Interviewer: The target is a HEPN domain-containing protein from Paenibacillus.

Target sequence: MVEIKERLLVLKMHEDVCYSICLYMLQCETMACEAAKAALYNLMKCDSFFVEDSHTKSILLRKESMKCALQLVKLKS

Starting nanobody, numbered sequentially: QVQLVESGGGLVQPGGSLRLSCAASGFISDILAMGWYRQAPGKQRELVARFNRGGGTNYADSVKGRFTISGDNAKNTVYLQMNSLKPEDTAVYYCNARGVDLDSPNPFYNYWGQGTQVTVSS

Here is the predicted structure of the unmutated complex.
């Protein structure tokens, strides 16, 4: 089990990529920030994310970022 | 499959106005945005205006203040009001819809209409 302090450091390394994906999808900085925060929060709770290799982490990060951005779009529609 | 149907193009004098419309049909879930690109002879296709499903809009600098994009999410339709038209706006205008498939390794899709000619000439 990866400790909370280490999880926060890992997620901090991925913040810019997560935000960039959300911004690309939403074309709105405020919504992109909201979606990125949601995605990072969900990944914080995902135990398996923190033990995966770099390639798998990248896939999971992108999928969660896109999922949260799409969910936000559907809620605001 | 998503199908896009454009209308509203034509011939107009400088300073005139046109209104383009584009309706999407088919499998329209997970469309993120709809909008308009244009392509003049010998040039690359360029973004004109985009209506994001979340309500935001994007405009090319060359059309800001003159063109207005709006959307009707209930009808999956986007409209482009083009005012103060210039000869430089002459192009084929293509409707675009941007979608996403979360399970694809290439998750972003673009759907394109057939294009409608806009000609601004005295």
């Amino acid at each position: 089990m990866v400790e909370i302090k280490e999880r926060l450091l890992v997620l901090k390394m991925h913040e810019d990529v997560c935000y960039s994906i959300c911004l690309y999808m939403l074309q709105c900085e405020t919504m992109a920030c909201e979606a990125a925060k949601a995605a990072l929060y969900n990944l914080m709770k995902c135990d398996s994310f923190f033990v995966e290799d770099s390639h798998t982490k990248s896939i999971l990060l992108r999928k969660e970022s896109m999922k949260c951005a799409l969910q936000l779009v559907k809620l605001k529609s | 499959q998503v199908q896009l149907v454009e209308s509203g193009g034509g011939l107009v004098q400088p300073g005139g106005s046109l209104r383009l419309s584009c309706a999407a049909s088919g499998f329209i879930s997970d469309i993120l945005a709809m909008g308009w690109y244009r392509q003049a002879p010998g040039k690359q296709r360029e973004l004109v205006a985009r209506f994001n499903r979340g309500g935001g809009t994007n405009y090319a600098d060359s059309v800001k203040g003159r063109f207005t994009i709006s959307g009707d999410n209930a009808k999956n339709t986007v409209y482009l009001q083009m005012n103060s038209l210039k000869p430089e706006d002459t192009a084929v205008y293509y409707c675009n819809a941007r979608g996403v498939d979360l399970d694809s390794p290439n998750p972003f899709y673009n759907y394109w209409g057939q294009g409608t000619q806009v000609t601004v000439s005295s």

Designer: Every structure and binding outcome here comes from computational prediction, not from measurement.

Interviewer: The first variant is N52M, in the binder's CDR2. Is it expected to increase affinity for the target?

Designer: The starting design has no reliable modelled pose, so N52 has no contacts to name. A decrease is expected, and the start remains the best design so far. The variant cannot be placed reliably either, so contacts offer no explanation.

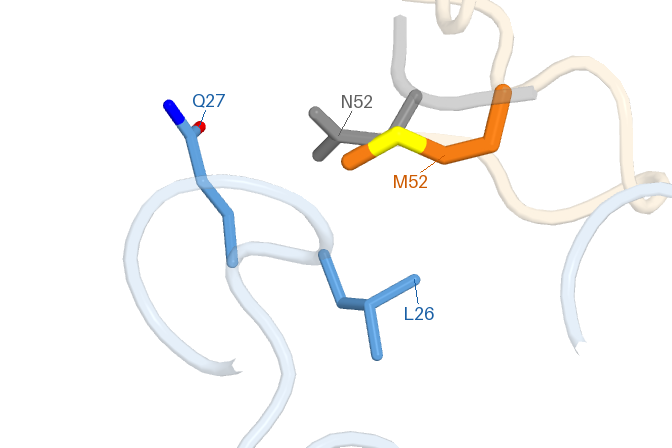
N52M is shown with target L26 and Q27, with the old side chain gray, the new one orange and target residues blue. Only one of the repeated predictions is pictured each time, with dashes for its possible hydrogen bonds; the description keeps to bonds found in a majority of the models.

Interviewer: Next come L32R in CDR1 and F108K in CDR3, again with no known contacts beforehand. Do they make a better or a worse binder?

Designer: A worse one, by prediction, and still without a dependable pose. Both trade a hydrophobic side chain for a positive charge, but their effects cannot be separated. Neither is kept.

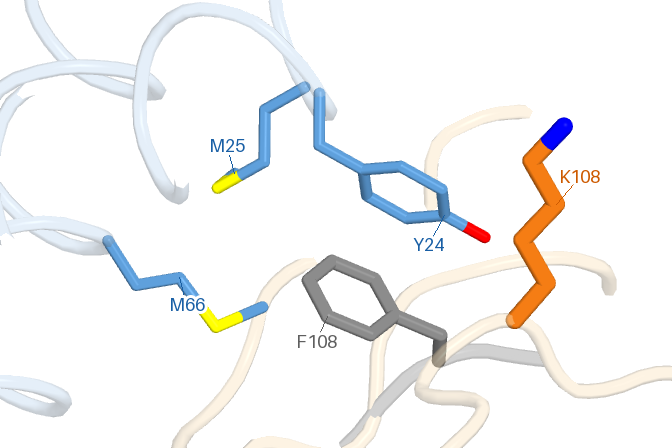
F108K is shown with target Y24, M25 and M66.

Interviewer: What does L102V, shortening a CDR3 leucine with no established contacts, do to affinity?

Designer: It raises predicted affinity, giving the best design so far. The binder now takes a credible pose, with V102 against target M66 and K67. A compact, beta-branched side chain may fit better beside the methionine and the lysine's hydrocarbon stem.

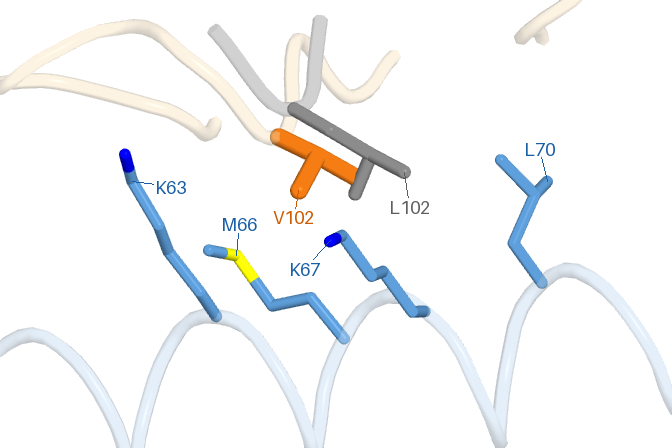
L102V is shown with target K63, M66, K67 and L70.

Interviewer: In that design, CDR3's F108 rests against target Y24, M25 and M66. Is the F108A variant going to bind worse?

Designer: Yes, far worse in the prediction, so F108 stays. The model no longer settles on a pose. Alanine's methyl group probably cannot replace a ring that spans an aromatic residue and two methionines.

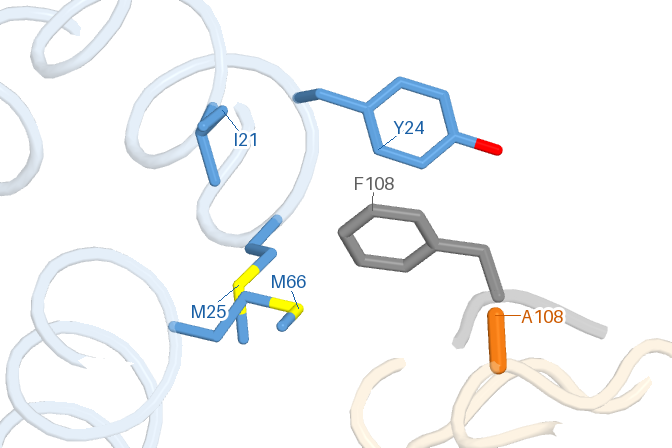
F108A is laid onto the earlier design's pose, with target I21, Y24, M25 and M66.

Interviewer: R98, also in CDR3, hydrogen-bonds to the backbone of target Y24. Is R98W expected to increase affinity?

Designer: Yes, an increase is expected, and R98W joins L102V in the best design so far. The tryptophan gives up that hydrogen bond and lies against target Y24 and M25. Its broad ring likely suits this largely nonpolar patch better than a flexible, charged arginine.

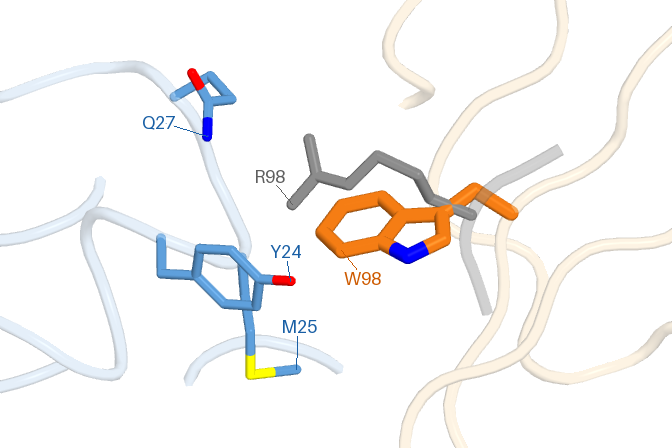
R98W is shown with target Y24, M25 and Q27.

Interviewer: CDR1's D30 contacts target L70 and forms a salt bridge with K74, while binder V102 meets target M66 and K67. Do D30S and V102L together make a better or a worse binder?

Designer: A much worse one is predicted, and both are dropped. S30 loses the salt bridge and only grazes target L70, while L102 contacts target M66, K67 and L70. The lost charge pair is a plausible cause, but this variant does not isolate it.

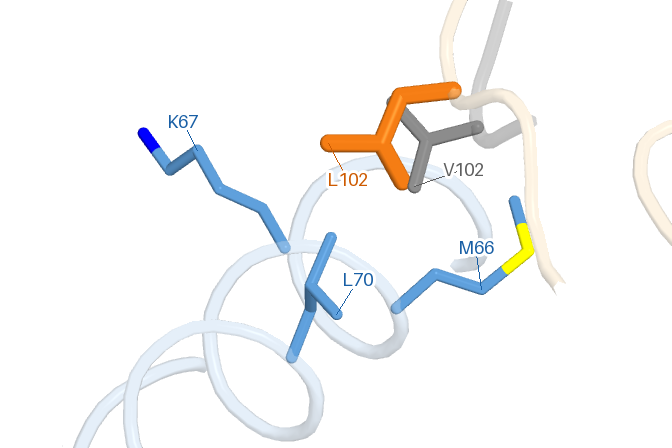
V102L is shown with target M66, K67 and L70.

Interviewer: Now D30S comes with W98R, changing the binder residues that meet target L70 and K74, and Y24 and M25, respectively. What does that do to affinity?

Designer: It sharply lowers predicted affinity, so neither is kept. No trustworthy pose remains. Removing a salt bridge and an aromatic contact together may leave too little to hold the binder in place.

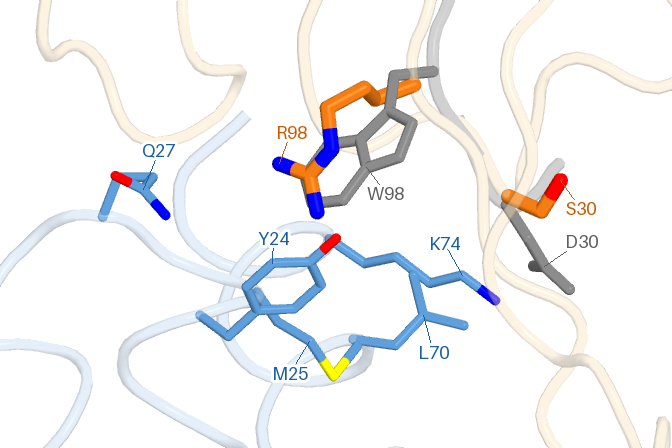
W98R and D30S are shown with target Y24, M25, Q27, L70 and K74.

Interviewer: Take V102L alone, replacing the valine that sits on target M66 and K67. Is this variant going to bind worse?

Designer: Yes, it is predicted to, and valine stays. Leucine keeps both partners and also reaches target L70, so touching more residues need not mean fitting better. The loss is smaller than with D30S included, which suggests that the binder's aspartate matters in its own right.

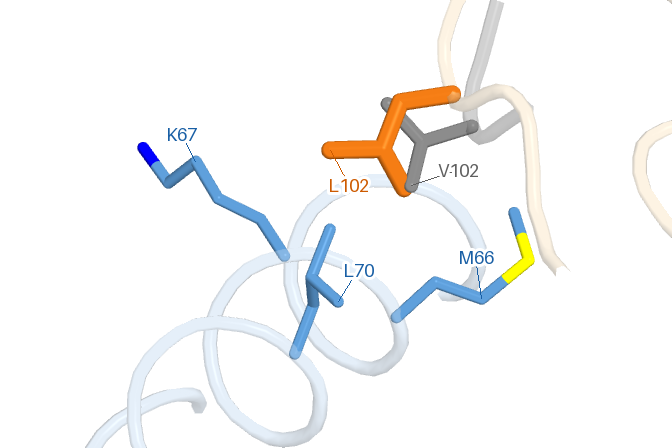
V102L is shown beside target M66, K67 and L70.

Interviewer: S29 in CDR1 only brushes target K74. Is S29A expected to increase affinity?

Designer: No, essentially no change is expected, and it is not carried forward. A29 lightly touches target L70 and K74, and elsewhere binder N52 settles against target Q27. The serine's hydroxyl seems to contribute little at this edge of the interface.

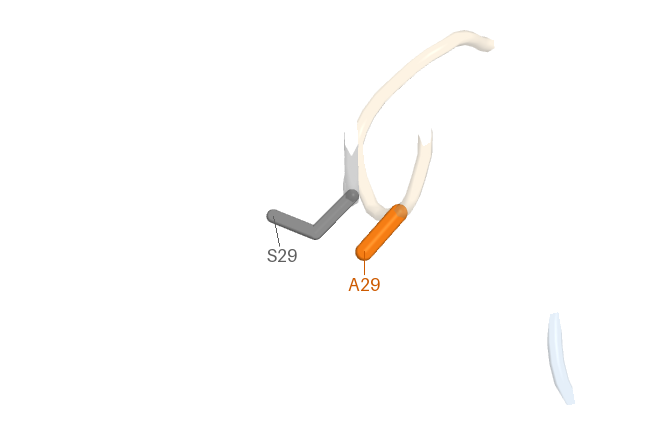
S29A is shown with no target residue close enough to be drawn.

Interviewer: CDR1's L32 leans on target M25. Does L32I make a better or a worse binder?

Designer: A far worse one, as modelled, so leucine stays. I32 still contacts target M25, but the salt bridge from binder D30 to target K74 disappears. Branching closer to the backbone may nudge the loop enough to pull that nearby aspartate out of position.

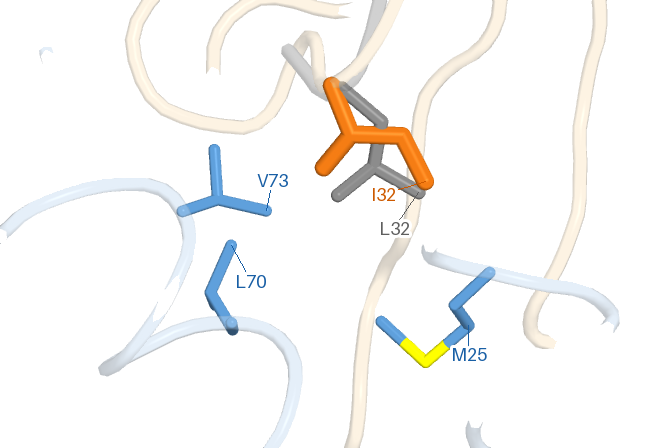
L32I is shown with target M25, L70 and V73.

Interviewer: D30H replaces the binder's partner for target L70 and K74, and V102L its partner for M66 and K67. What does the pair do to affinity?

Designer: Computed affinity falls steeply, and both are discarded. The binder's placement becomes uncertain. Since V102L alone costs less, histidine probably adds to the damage, perhaps because it offers the target lysine no negative charge.

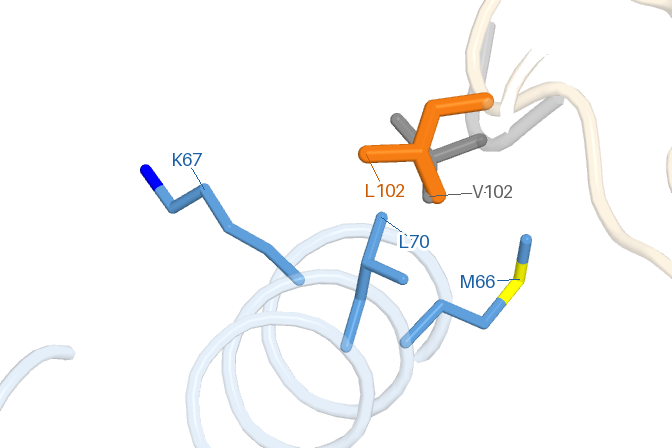
V102L is shown with target M66, K67 and L70.

Interviewer: In CDR2, N52 just grazes target Q27, and G54 hardly reaches target M31 and V73. Is a variant with N52L and G54A going to bind worse?

Designer: No, it is predicted to bind far better, and both mutations enter the best design so far. L52 now sits firmly against target Q27, and A54 against target M31 and V73. The added nonpolar surface probably fills loose space, and alanine may also stiffen the loop. Neither mutation can take the credit alone.

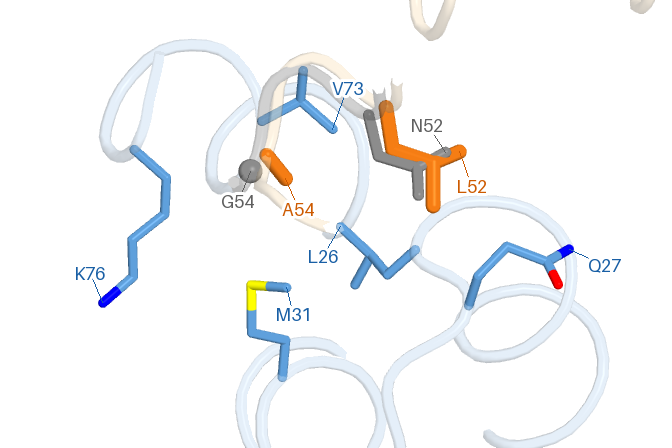
G54A and N52L are shown with target L26, Q27, M31, V73 and K76.

Interviewer: Between them, binder R53 makes only glancing contact with target V73, K76 and S77. Is R53I expected to increase affinity?

Designer: No, a large decrease is expected, so arginine stays. The variant has no convincing pose. Arginine's light contacts do not explain a loss of this size.

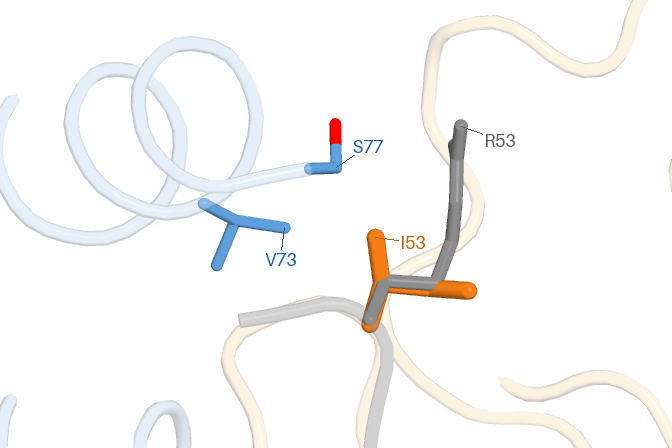
R53I is laid onto the earlier design's pose, with target V73 and S77.

Interviewer: Does R53H, at that same lightly touching position, make a better or a worse binder?

Designer: A much worse one in the prediction, and it is set aside. Again the pose is unresolved. Histidine is polar but shorter and mostly neutral, so polarity alone appears not to replace arginine.

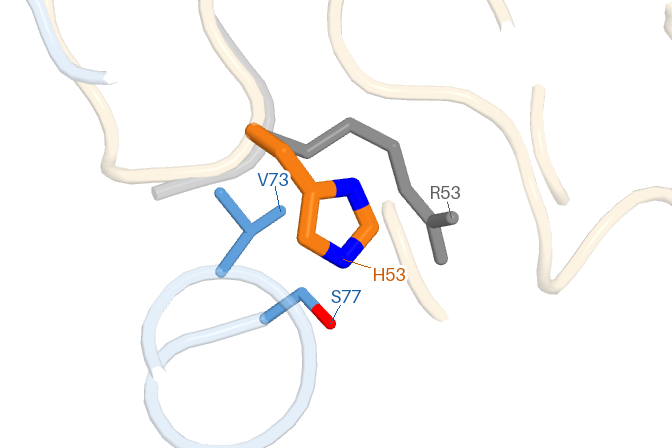
R53H is laid onto the earlier design's pose, with target V73 and S77.

Interviewer: Another CDR2 arginine, R50, just brushes target Q27. What does R50N do to affinity?

Designer: It greatly lowers predicted affinity, so R50 is retained. The model cannot place this variant with confidence. That faint contact is little explanation; the arginine might instead support the binder's own loops.

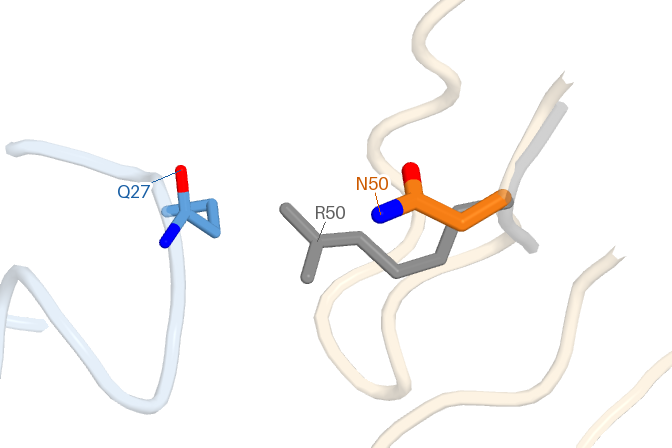
R50N is laid onto the earlier design's pose, with target Q27.

Interviewer: Back in CDR3, V102 rests on target M66 and K67. Is the V102S variant going to bind worse?

Designer: Yes, far worse by prediction, and valine stays. No reliable pose survives. Serine is probably too small and polar, while leucine seems too long or differently shaped, pointing to a need for compact hydrophobic bulk.

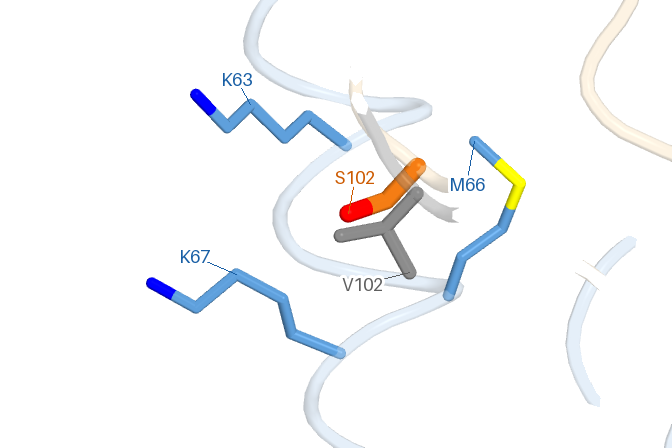
V102S is shown with target K63, M66 and K67.

Interviewer: Nearby, binder V100 sits against target M25 and L70. Is V100I expected to increase affinity?

Designer: No, a large decrease is expected, and the mutation is dropped. The binding arrangement becomes uncertain. Isoleucine keeps the hydrophobic character and adds just one carbon, so the space may already be filled by valine.

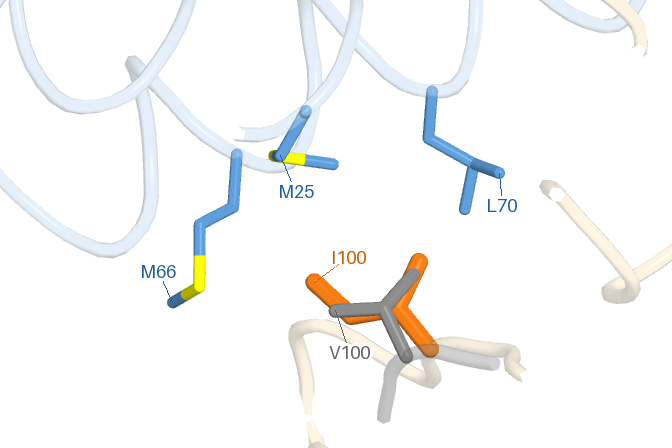
V100I is laid onto the earlier design's pose, with target M25, M66 and L70.

Interviewer: The binder's I31, in CDR1, has only slight contact with target V73. Does I31Y make a better or a worse binder?

Designer: A far worse one is predicted, so isoleucine stays. The tyrosine still only skims target V73, and the binder shifts its pose. The larger ring may disturb CDR1 without gaining useful contact.

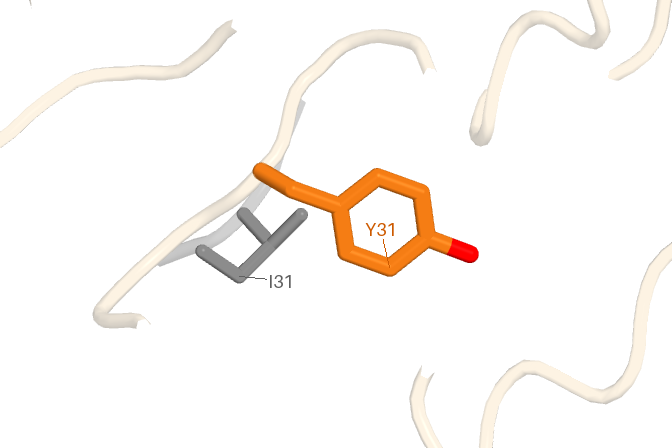
I31Y is shown with no target residue close enough to be drawn.

Interviewer: R53M puts methionine where the binder's arginine grazes target V73, K76 and S77. What does it do to affinity?

Designer: It lowers predicted affinity greatly and is not kept. The pose is again indeterminate. Since long, flexible methionine fails as isoleucine and histidine do, arginine's charge or hydrogen bonding may matter, though the contacts do not show how.

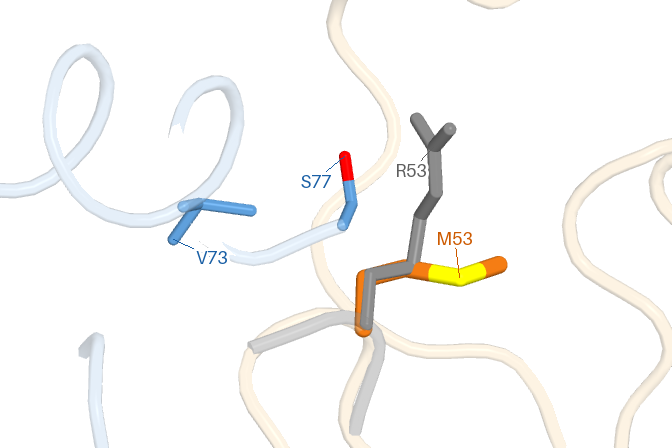
R53M is laid onto the earlier design's pose, with target V73 and S77.

Interviewer: Which design is best overall?

Designer: The one carrying N52L, G54A, R98W and L102V. It is predicted to bind far better than the start, with a confidently modelled interface.

Final sequence: QVQLVESGGGLVQPGGSLRLSCAASGFISDILAMGWYRQAPGKQRELVARFLRAGGTNYADSVKGRFTISGDNAKNTVYLQMNSLKPEDTAVYYCNAWGVDVDSPNPFYNYWGQGTQVTVSS

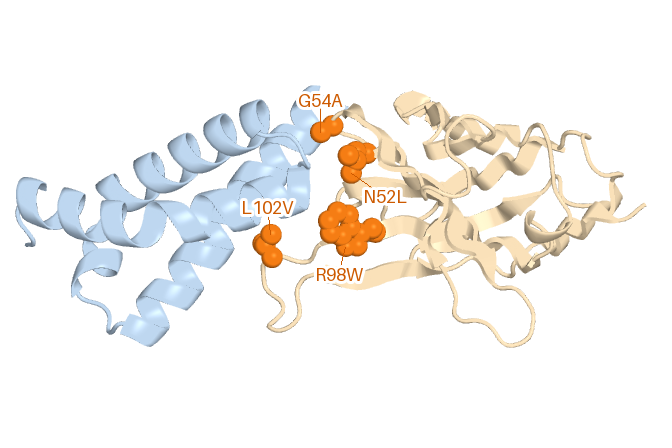
The whole final complex is shown with the target pale blue, the binder pale orange and the side chains that differ from the start as orange spheres.

Interviewer: What does this target want from a binder?

Designer: The predictions favor closely fitted hydrophobic contacts across a mostly helical surface. In CDR3, that means aromatic W98 and F108 over target Y24 and M25, with F108 and P107 meeting target M66. It also means compact valines, at 100 against target M25 and L70 and at 102 against target M66 and K67.

In CDR1, they favor leucine at 32 on target M25 and a negative charge at 30 for target K74. In CDR2, they favor L52 and A54 together, covering target Q27, M31 and V73. The binder's framework N73 also meets target S77, though neither it nor P107 is varied.

They argue against enlarging either valine, making 102 polar, removing the ring at 108, moving the branch at 32, putting tyrosine at 31 or giving up the salt bridge. They also favor keeping the binder's R50 and R53, however lightly those touch the target.